Scientist: A valine on one helix of the target, a YCII-related domain-containing protein from Alphaproteobacteria, sits ringed by side chains of the starting nanobody.

The target sequence is: MLFVIYGIDKPDSPIRNRLIDQHRAHMDAGPIPVVASGPLMDDQGEQMVGSIIIVDCENRRTVDQVMVDEPFNVAGLYESLTINRWHQRVGKTWGASRKRVSVKLA

The nanobody starts as: EVQLVESGGGLVQPGGSLRLSCTTSTSIFSISAMGWYRQAPGKQRELVASITRRGITYYADSMKGRFTISRDNARNTVFLEMNNLTTEDTAVYYCNAVLPDESGRFRRYWGQGTQVTVSS

Structure prediction before any mutation:
Amino acid sequence: MLFVIYGIDKPDSPIRNRLIDQHRAHMDAGPIPVVASGPLMDDQGEQMVGSIIIVDCENRRTVDQVMVDEPFNVAGLYESLTINRWHQRVGKTWGASRKRVSVKLA
Amino acid sequence: EVQLVESGGGLVQPGGSLRLSCTTSTSIFSISAMGWYRQAPGKQRELVASITRRGITYYADSMKGRFTISRDNARNTVFLEMNNLTTEDTAVYYCNAVLPDESGRFRRYWGQGTQVTVSS
């Protein structure tokens, strides 16, 4: 079962840059497999403006518990943060793809 | 309904200390990250400190070393210990809870605030 974690940053917040290592450690150590993640960018590709994180988890409550304690969320980075179940209809299947997960600043 | 109740504000001299408290229901507290924000007259509300359900803390840079956030899960209470206070710390201090709603949207809930005044 896939969930999309979709966050929009408050403008001009320093929190993303300050807590990125804690964010990555939290998501890596957590009980939910991350199948894709990265920052949302402005149209020029210059400024990070949010997050999109796709997780494979059978239990929404587990995703909620991970995100309640998530460093960006707790520190108040997000103007809005939502979690919705996602059904992929088009594109390569996650986990079955040879797509490399690029580790970039999230 | 989510209700957060702050206490512990008041008048204090520069260099003094105060301890703020915030309580809520067990059902809200157990699923929430908690925090303190403040708003001085004519300014926007700003983060002071936050604490995860597991006790990991985050502080705004200007509060480093003077303020301590902690939580007592048995009493559904979050605290802010404020030391070496200056007139710049005069503000209304708001307790904050962060938790998901029924639609999957994370929301921030606020208390009514408690006034802290630092004056000689």

How do they meet?

Colleague: Every structure and binding change here is a computed prediction, not a measurement. Numbering each chain sequentially, without an antibody scheme, that valine is target Val74, surrounded by the binder's Ala33, Ser50, Thr52 and Tyr58. Nearby, the binder's CDR3 loop pairs with a target strand.

Scientist: How would you classify the effect of the binder swaps Arg105Met + Phe106Thr on binding?

Colleague: Greatly decreased, by prediction. In the starting CDR3, Arg105 rests against target Thr82, while Phe106 covers target Met67, Val68, Leu81 and Ile83. Threonine is probably too small for that hydrophobic patch, but the design has no reliable pose, and either swap could be responsible.

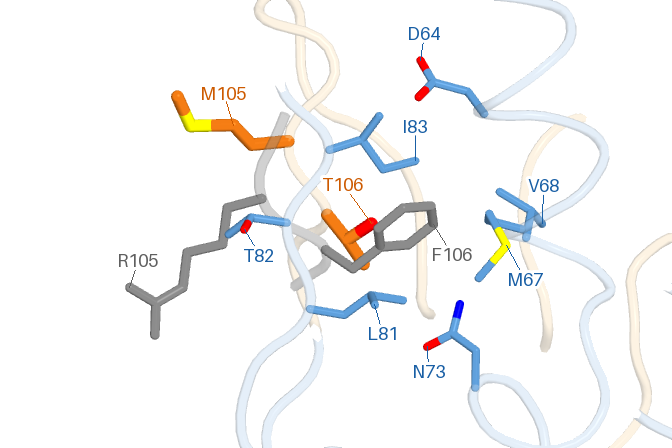
Phe106Thr + Arg105Met overlaid on the earlier pose, with old side chains gray, new ones orange, and target residues, including Met67, Val68 and Thr82, blue. These views use one predicted model apiece and draw its polar contacts as dashes; only those that persist from model to model count as bonds in the text.

Scientist: Does Arg53Asn + Gly104Met disrupt association with the target?

Colleague: Yes, predicted association suffers badly. Binder Arg53 in CDR2 forms a salt bridge with target Asp69 and hydrogen-bonds to the backbone of target Gln65, while binder Gly104 pairs backbones with target Ile83. Short, neutral asparagine cannot keep a salt bridge, which may contribute, though the new arrangement is uncertain.

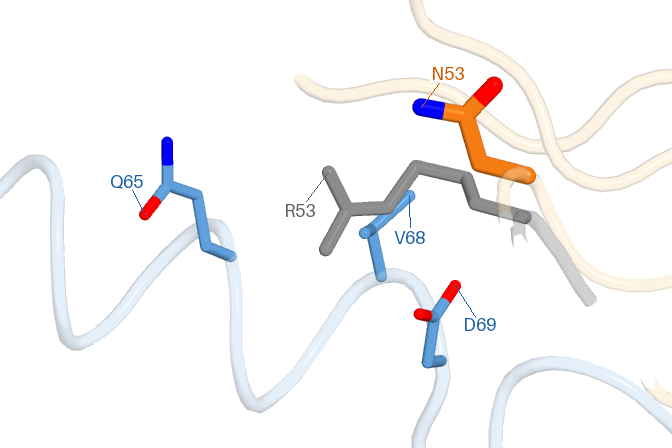
Arg53Asn beside target Gln65, Val68 and Asp69.

Scientist: What would you expect Thr52Leu + Arg108Lys to do to binding strength?

Colleague: Probably weaken it greatly. Binder Thr52 lies against target Asp69 and Val74, and binder Arg108 hydrogen-bonds to the backbone of target Asn73. Leucine might crowd the helix, or lysine might miss that bond; no dependable pose settles it.

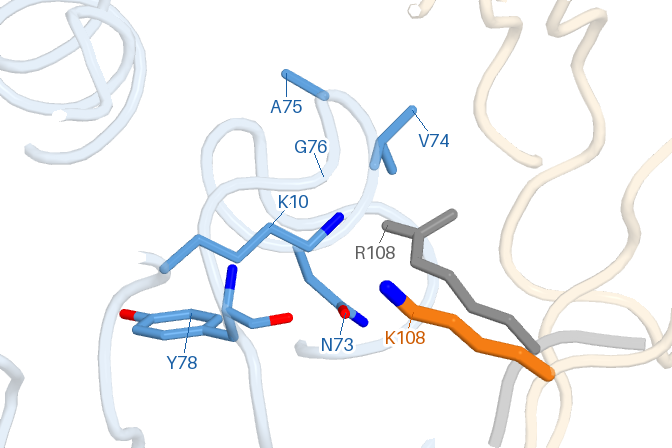
Arg108Lys overlaid on the earlier pose near target Lys10 and Asn73.

Scientist: Does Thr57Ala + Val98Ile improve complementarity?

Colleague: Yes, predicted binding improves, and this design becomes the incumbent, the one to build on and compare against. In CDR3, Val98 only grazes target Val68 and Asn73, whereas the larger isoleucine packs against target Asn73 and Val74. Binder position 57 makes no steady contact either way, so filling a gap at 98 is the likelier cause, though neither swap is isolated.

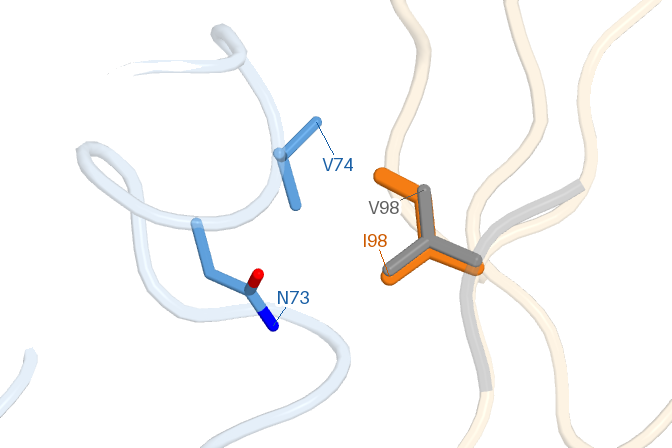
Val98Ile beside target Asn73 and Val74.

Scientist: Is binding increased, decreased or unchanged with Ile51Phe?

Colleague: Sharply decreased, in the prediction. Ile51 in CDR2 hardly reaches target Val74, so contacts don't explain it, and the design cannot be placed reliably. A bulky ring might distort the loop.

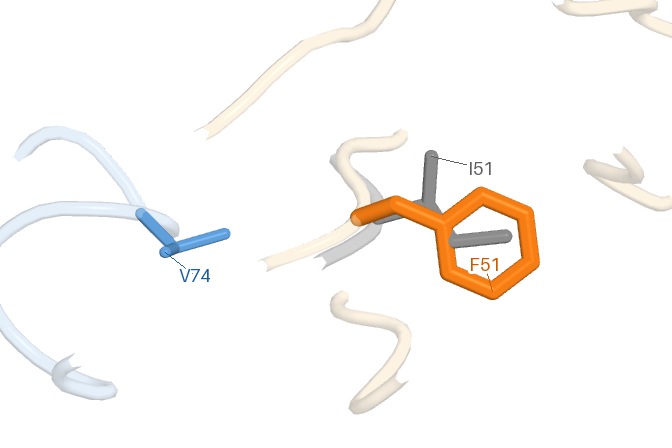
Ile51Phe overlaid on the earlier pose near target Val74.

Scientist: Does Thr52Ser + Arg54Lys disrupt association?

Colleague: No, predicted association is promoted, and both swaps join the incumbent. Serine keeps threonine's contacts with target Asp69 and Val74, and lysine, like arginine, merely brushes that aspartate. Binder Ile98 loses its packing against target Val74, and binder Arg108 its hydrogen bond, so the contacts leave the gain unexplained.

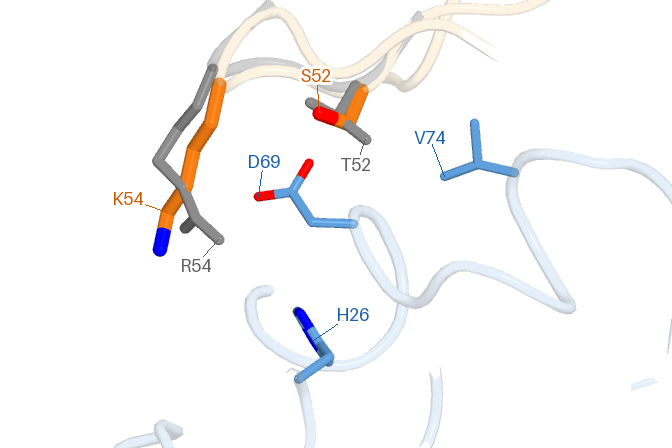
Thr52Ser + Arg54Lys near target His26, Asp69 and Val74.

Scientist: What do you expect from Ala33Glu + Tyr58Val?

Colleague: Probably much weaker binding, with no trustworthy pose. Ala33 in CDR1 touches target Val74, and Tyr58 in CDR2 spreads across target Leu19, Pro71, Val74 and Ala75. Adding charge beside this nonpolar surface and removing the ring could both hurt.

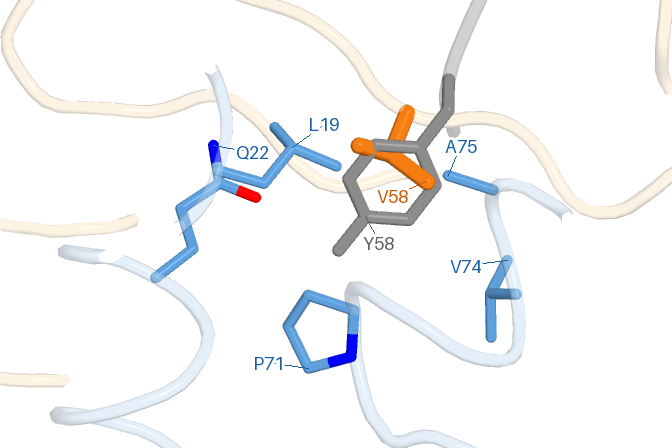
Tyr58Val near target Leu19, Pro71, Val74 and Ala75.

Scientist: Does Ser52Arg + Gly104Leu improve the fit?

Colleague: No, modelled binding is far worse. Binder Ser52 sits against target Asp69 and Val74, and binder Gly104 against the target strand. Arginine could in principle pair with the aspartate, but either larger side chain may lack room, and the resulting pose is unresolved.

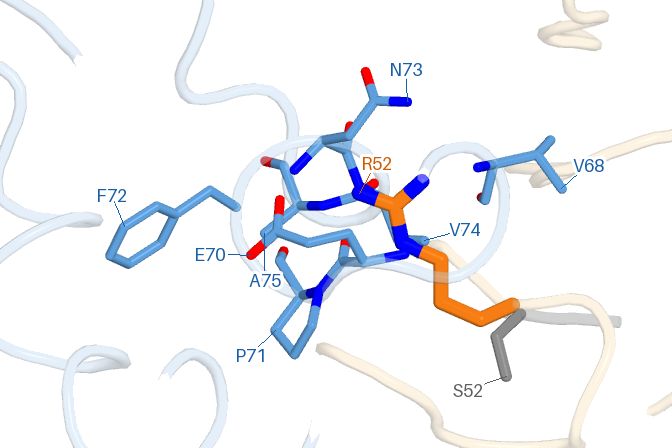
Ser52Arg overlaid on the earlier pose near target Val68, Glu70 and Val74.

Scientist: How would you classify binding with Ala33Trp + Tyr58Met?

Colleague: Predicted to be greatly decreased, without a credible pose. Both original residues touch target Val74. Tryptophan may overfill alanine's space, while flexible methionine may cover the helix less well than a flat ring.

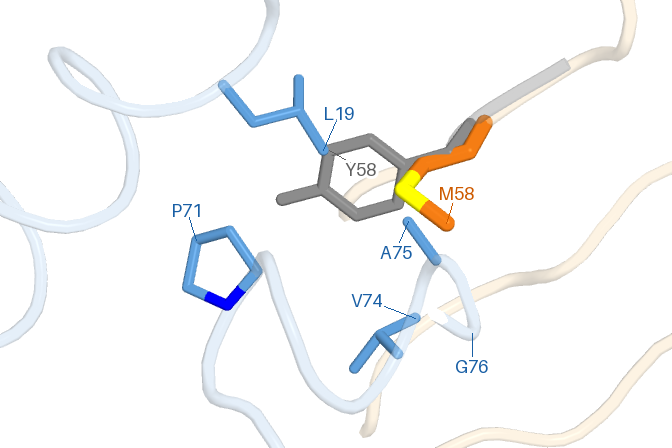
Tyr58Met overlaid on the earlier pose near target Leu19, Pro71 and Val74.

Scientist: Is association disrupted by Ser50Trp + Tyr58Ala?

Colleague: Yes, severely, according to the prediction. Ser50 in CDR2 touches target Val74 and hydrogen-bonds to its backbone. Tryptophan replaces that small hydroxyl side chain with bulk, and alanine removes the neighbouring ring. Either could explain why no convincing pose emerges.

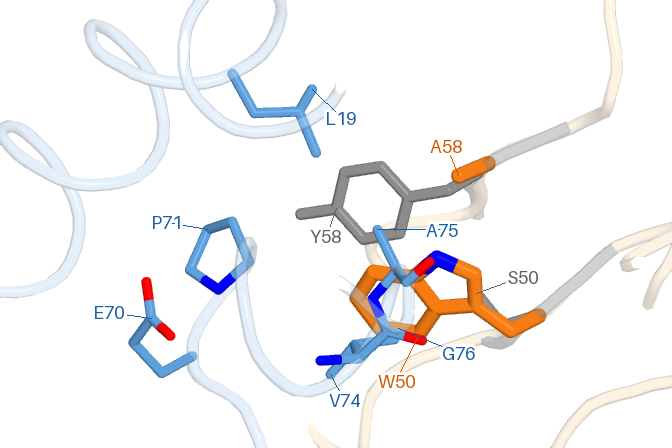
Tyr58Ala + Ser50Trp overlaid on the earlier pose near target Pro71, Val74 and Ala75.

Scientist: What might Tyr58Phe + Gly104Ser do to binding strength?

Colleague: Probably weaken it. Phenylalanine keeps target Leu19, Pro71 and Val74 but loses Ala75, while serine preserves the backbone bond to target Ile83. Extra packing by binder Leu47, Ile98 and Phe106 doesn't compensate. The cost could lie in losing tyrosine's hydroxyl or glycine's flexibility.

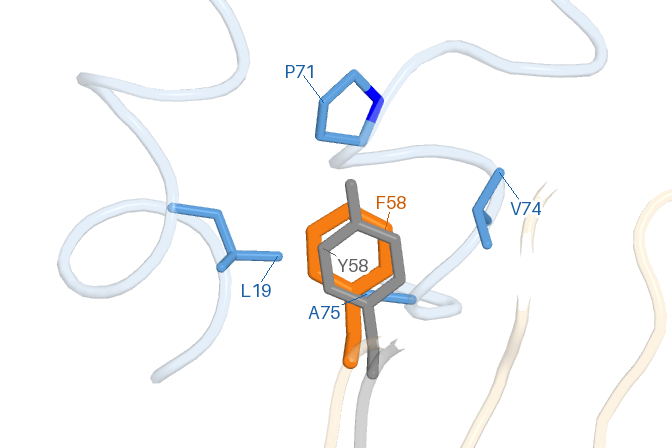
Tyr58Phe beside target Leu19, Pro71, Val74 and Ala75.

Scientist: Does Tyr58Asp improve complementarity?

Colleague: No, predicted binding worsens. Aspartate gains a salt bridge to target Arg18, but the binder's framework Asp61 loses its own bridge to that arginine. Of the ring's packing partners, only target Leu19 remains. The design apparently gives up nonpolar coverage just to exchange one salt bridge for another.

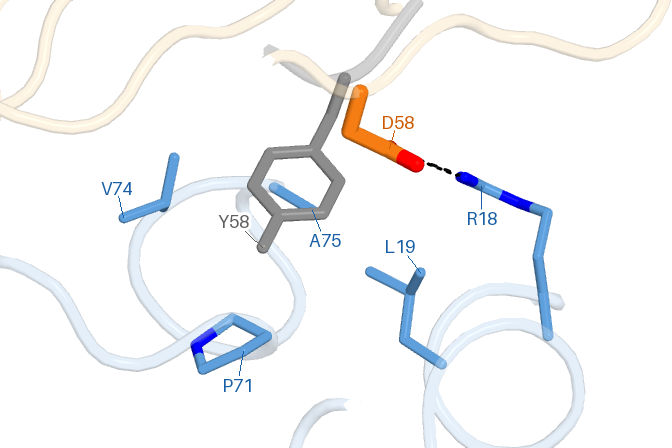
Tyr58Asp near target Arg18, Leu19 and Pro71.

Scientist: Does Arg105Asp leave binding increased, decreased or unchanged?

Colleague: Greatly decreased, as computed, with no settled pose. Binder Arg105 leans on target Thr82 without a salt bridge, so the contacts hardly explain so large a loss. A short, negative side chain may unsettle the strand pairing on either side.

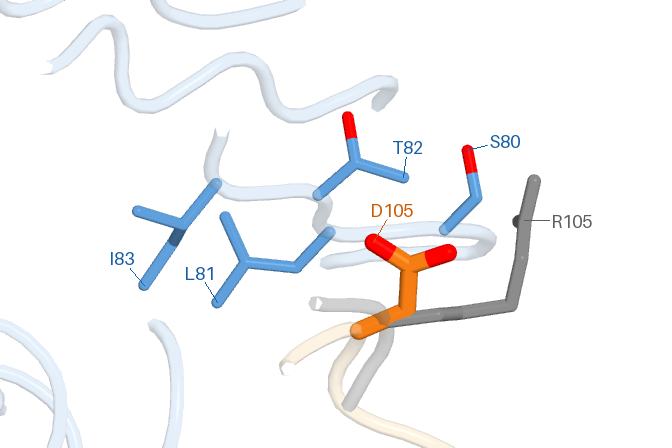
Arg105Asp beside target Ser80, Leu81, Thr82 and Ile83.

Scientist: Does Phe106Tyr disrupt association?

Colleague: No, predicted association is about the same, so the incumbent keeps phenylalanine. Tyrosine retains the hydrophobic contacts and the backbone bond to target Leu81, adding a hydrogen bond to target Asp64. Binder Ser103 gains one to target Asn84, while binder Arg105 leaves target Thr82. The new polar bonds may only repay the cost of displacing water.

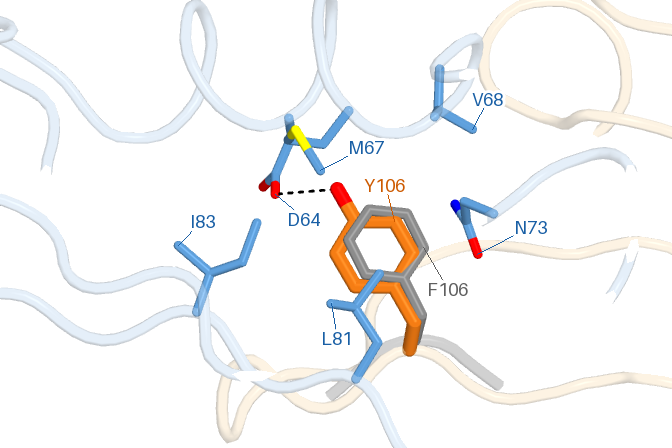
Phe106Tyr among target Asp64, Met67, Val68, Leu81 and Ile83.

Scientist: What would you expect of Ile51Ser + Tyr58Arg?

Colleague: Probably far weaker binding. Serine loses isoleucine's faint contact. Arginine hydrogen-bonds to the backbone of target Asp69 but keeps only target Pro71 from the ring's patch. Binder Ala33 and Ser50 both lose target Val74, whose backbone now bonds to framework Tyr37, suggesting that the nanobody shifts to a poorer seat.

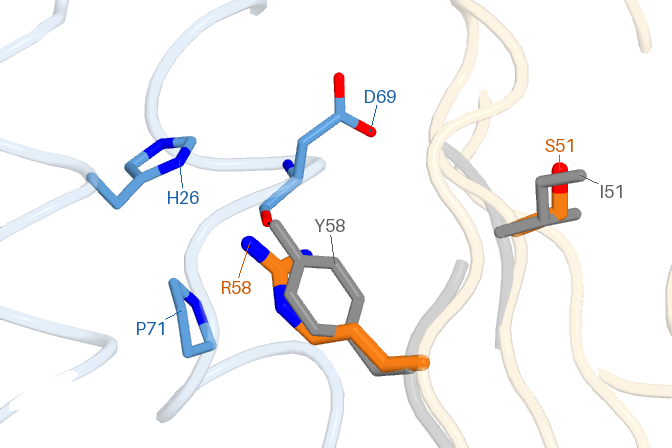
Tyr58Arg + Ile51Ser near target His26, Asp69 and Pro71, with the old binder overlaid on the new pose.

Scientist: Does Tyr58Thr improve the fit?

Colleague: No, computed binding worsens greatly. Threonine makes no lasting target contact, apparently being too short to reach the patch tyrosine covers. Binder Leu47 picks up target Ala75 and binder Arg108 regains its hydrogen bond, but these don't make up the loss.

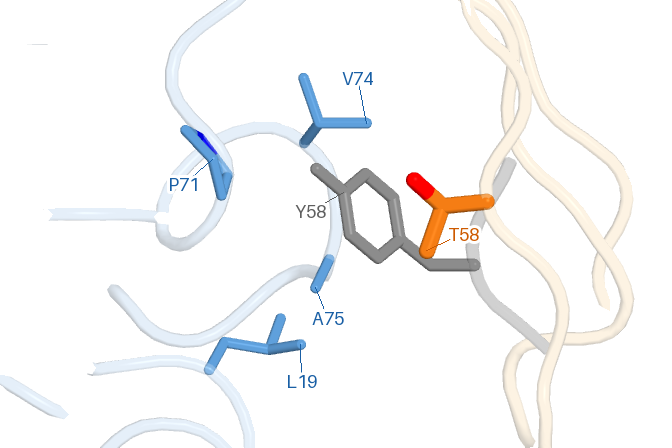
Tyr58Thr near target Leu19, Pro71, Val74 and Ala75.

Scientist: How would you classify the effect of Ile98Met + Phe106Val?

Colleague: A large predicted decrease in binding, with the pose in doubt. The incumbent's Ile98 only skims target Val68, Asn73 and Val74, whereas its Phe106 spans the hydrophobic patch between helix and strand. Valine probably cannot fill that space, though methionine may contribute too.

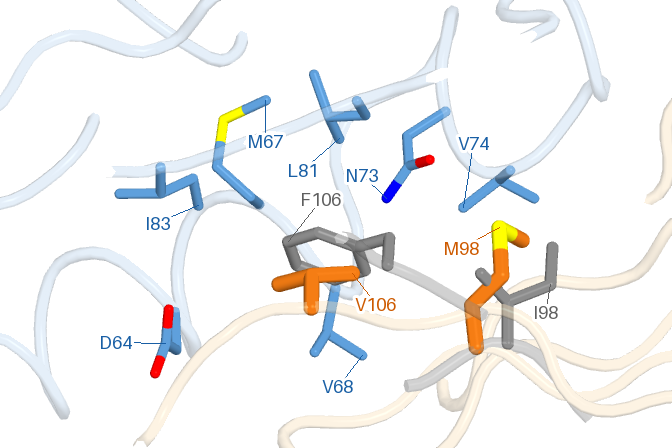
Phe106Val + Ile98Met near target Met67, Val68, Asn73 and Leu81.

Scientist: Does Ile98Leu disrupt association?

Colleague: No, modelled association is promoted, and leucine enters the incumbent. It packs against target Asn73, which isoleucine only skims. Binder Arg108 also recovers its bond to that residue's backbone and no longer sits close to the like charge of target Lys10. The isomers are equal in size, so moving the branch outward probably gives a better shape.

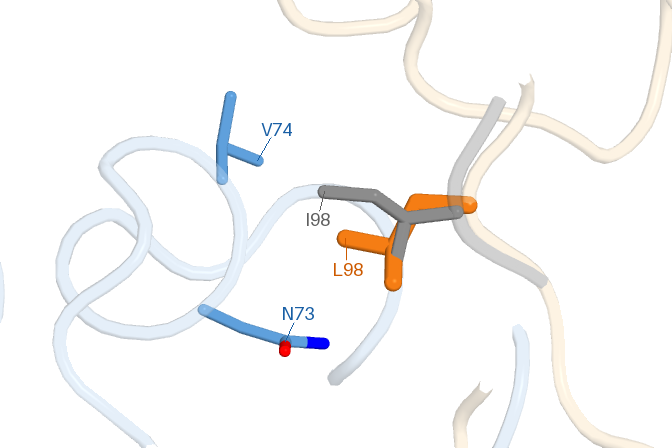
Ile98Leu beside target Asn73 and Val74.

Scientist: What should Ser52Thr + Tyr58Thr do to binding strength?

Colleague: Probably weaken it. Binder Thr52 keeps target Asp69 but loses target Val74, and Thr58 holds none of the ring's contacts. Binder Ala33 and Ser50 also let go of that valine, suggesting that the whole cluster around it loosens.

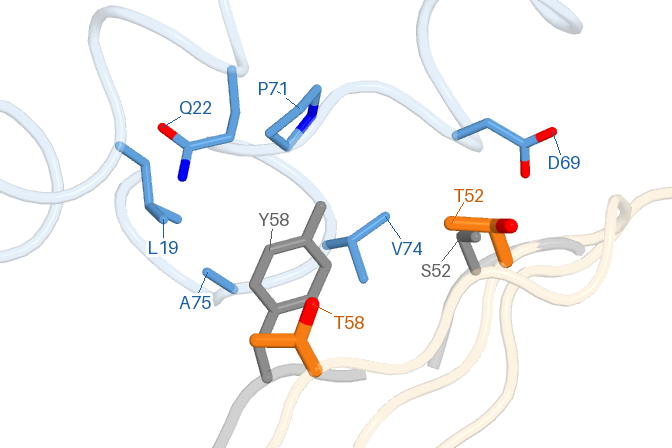
Tyr58Thr + Ser52Thr near target Leu19, Asp69, Pro71 and Val74.

Scientist: Which design is best overall?

Colleague: The one carrying Thr52Ser + Arg54Lys + Thr57Ala + Val98Leu. It is predicted to bind far better than the start, with a confidently modelled interface.

Its sequence is: EVQLVESGGGLVQPGGSLRLSCTTSTSIFSISAMGWYRQAPGKQRELVASISRKGIAYYADSMKGRFTISRDNARNTVFLEMNNLTTEDTAVYYCNALLPDESGRFRRYWGQGTQVTVSS

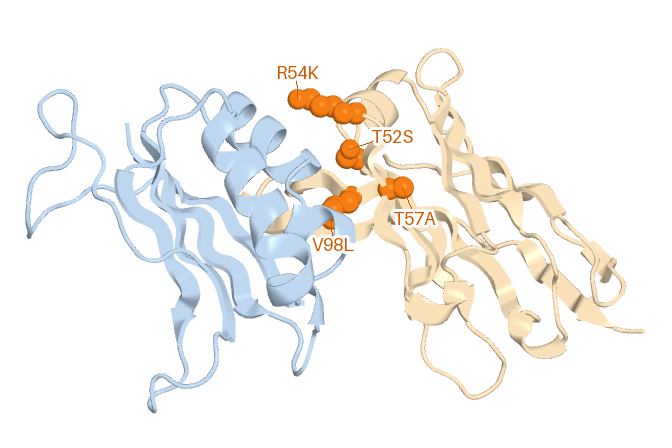
The final complex, with the target pale blue, the binder pale orange and side chains that differ from the start as orange spheres.

Scientist: So what does this target want from a binder?

Colleague: The predictions favor small residues around target Val74, namely binder Ala33, Ser50 and Ser52, flanked by two aromatic rings. Binder Tyr58 covers the patch around target Leu19 and Pro71, and phenylalanine or tyrosine at 106 covers target Met67, Val68, Leu81 and Ile83. Leucine suits binder position 98, against target Asn73.

They also favor keeping the polar links: binder Arg53 to target Asp69, binder Asp61 to target Arg18, binder Arg108 to the backbone of target Asn73, and CDR3's backbone pairing with the target strand.

In the binder, avoid phenylalanine at 51, aspartate at 105 and short polar residues at 58, each unfavorable by itself. Bulk at 33, 50, 52 or 104 and small residues at 106 also look unfavorable, though that evidence comes only from paired swaps.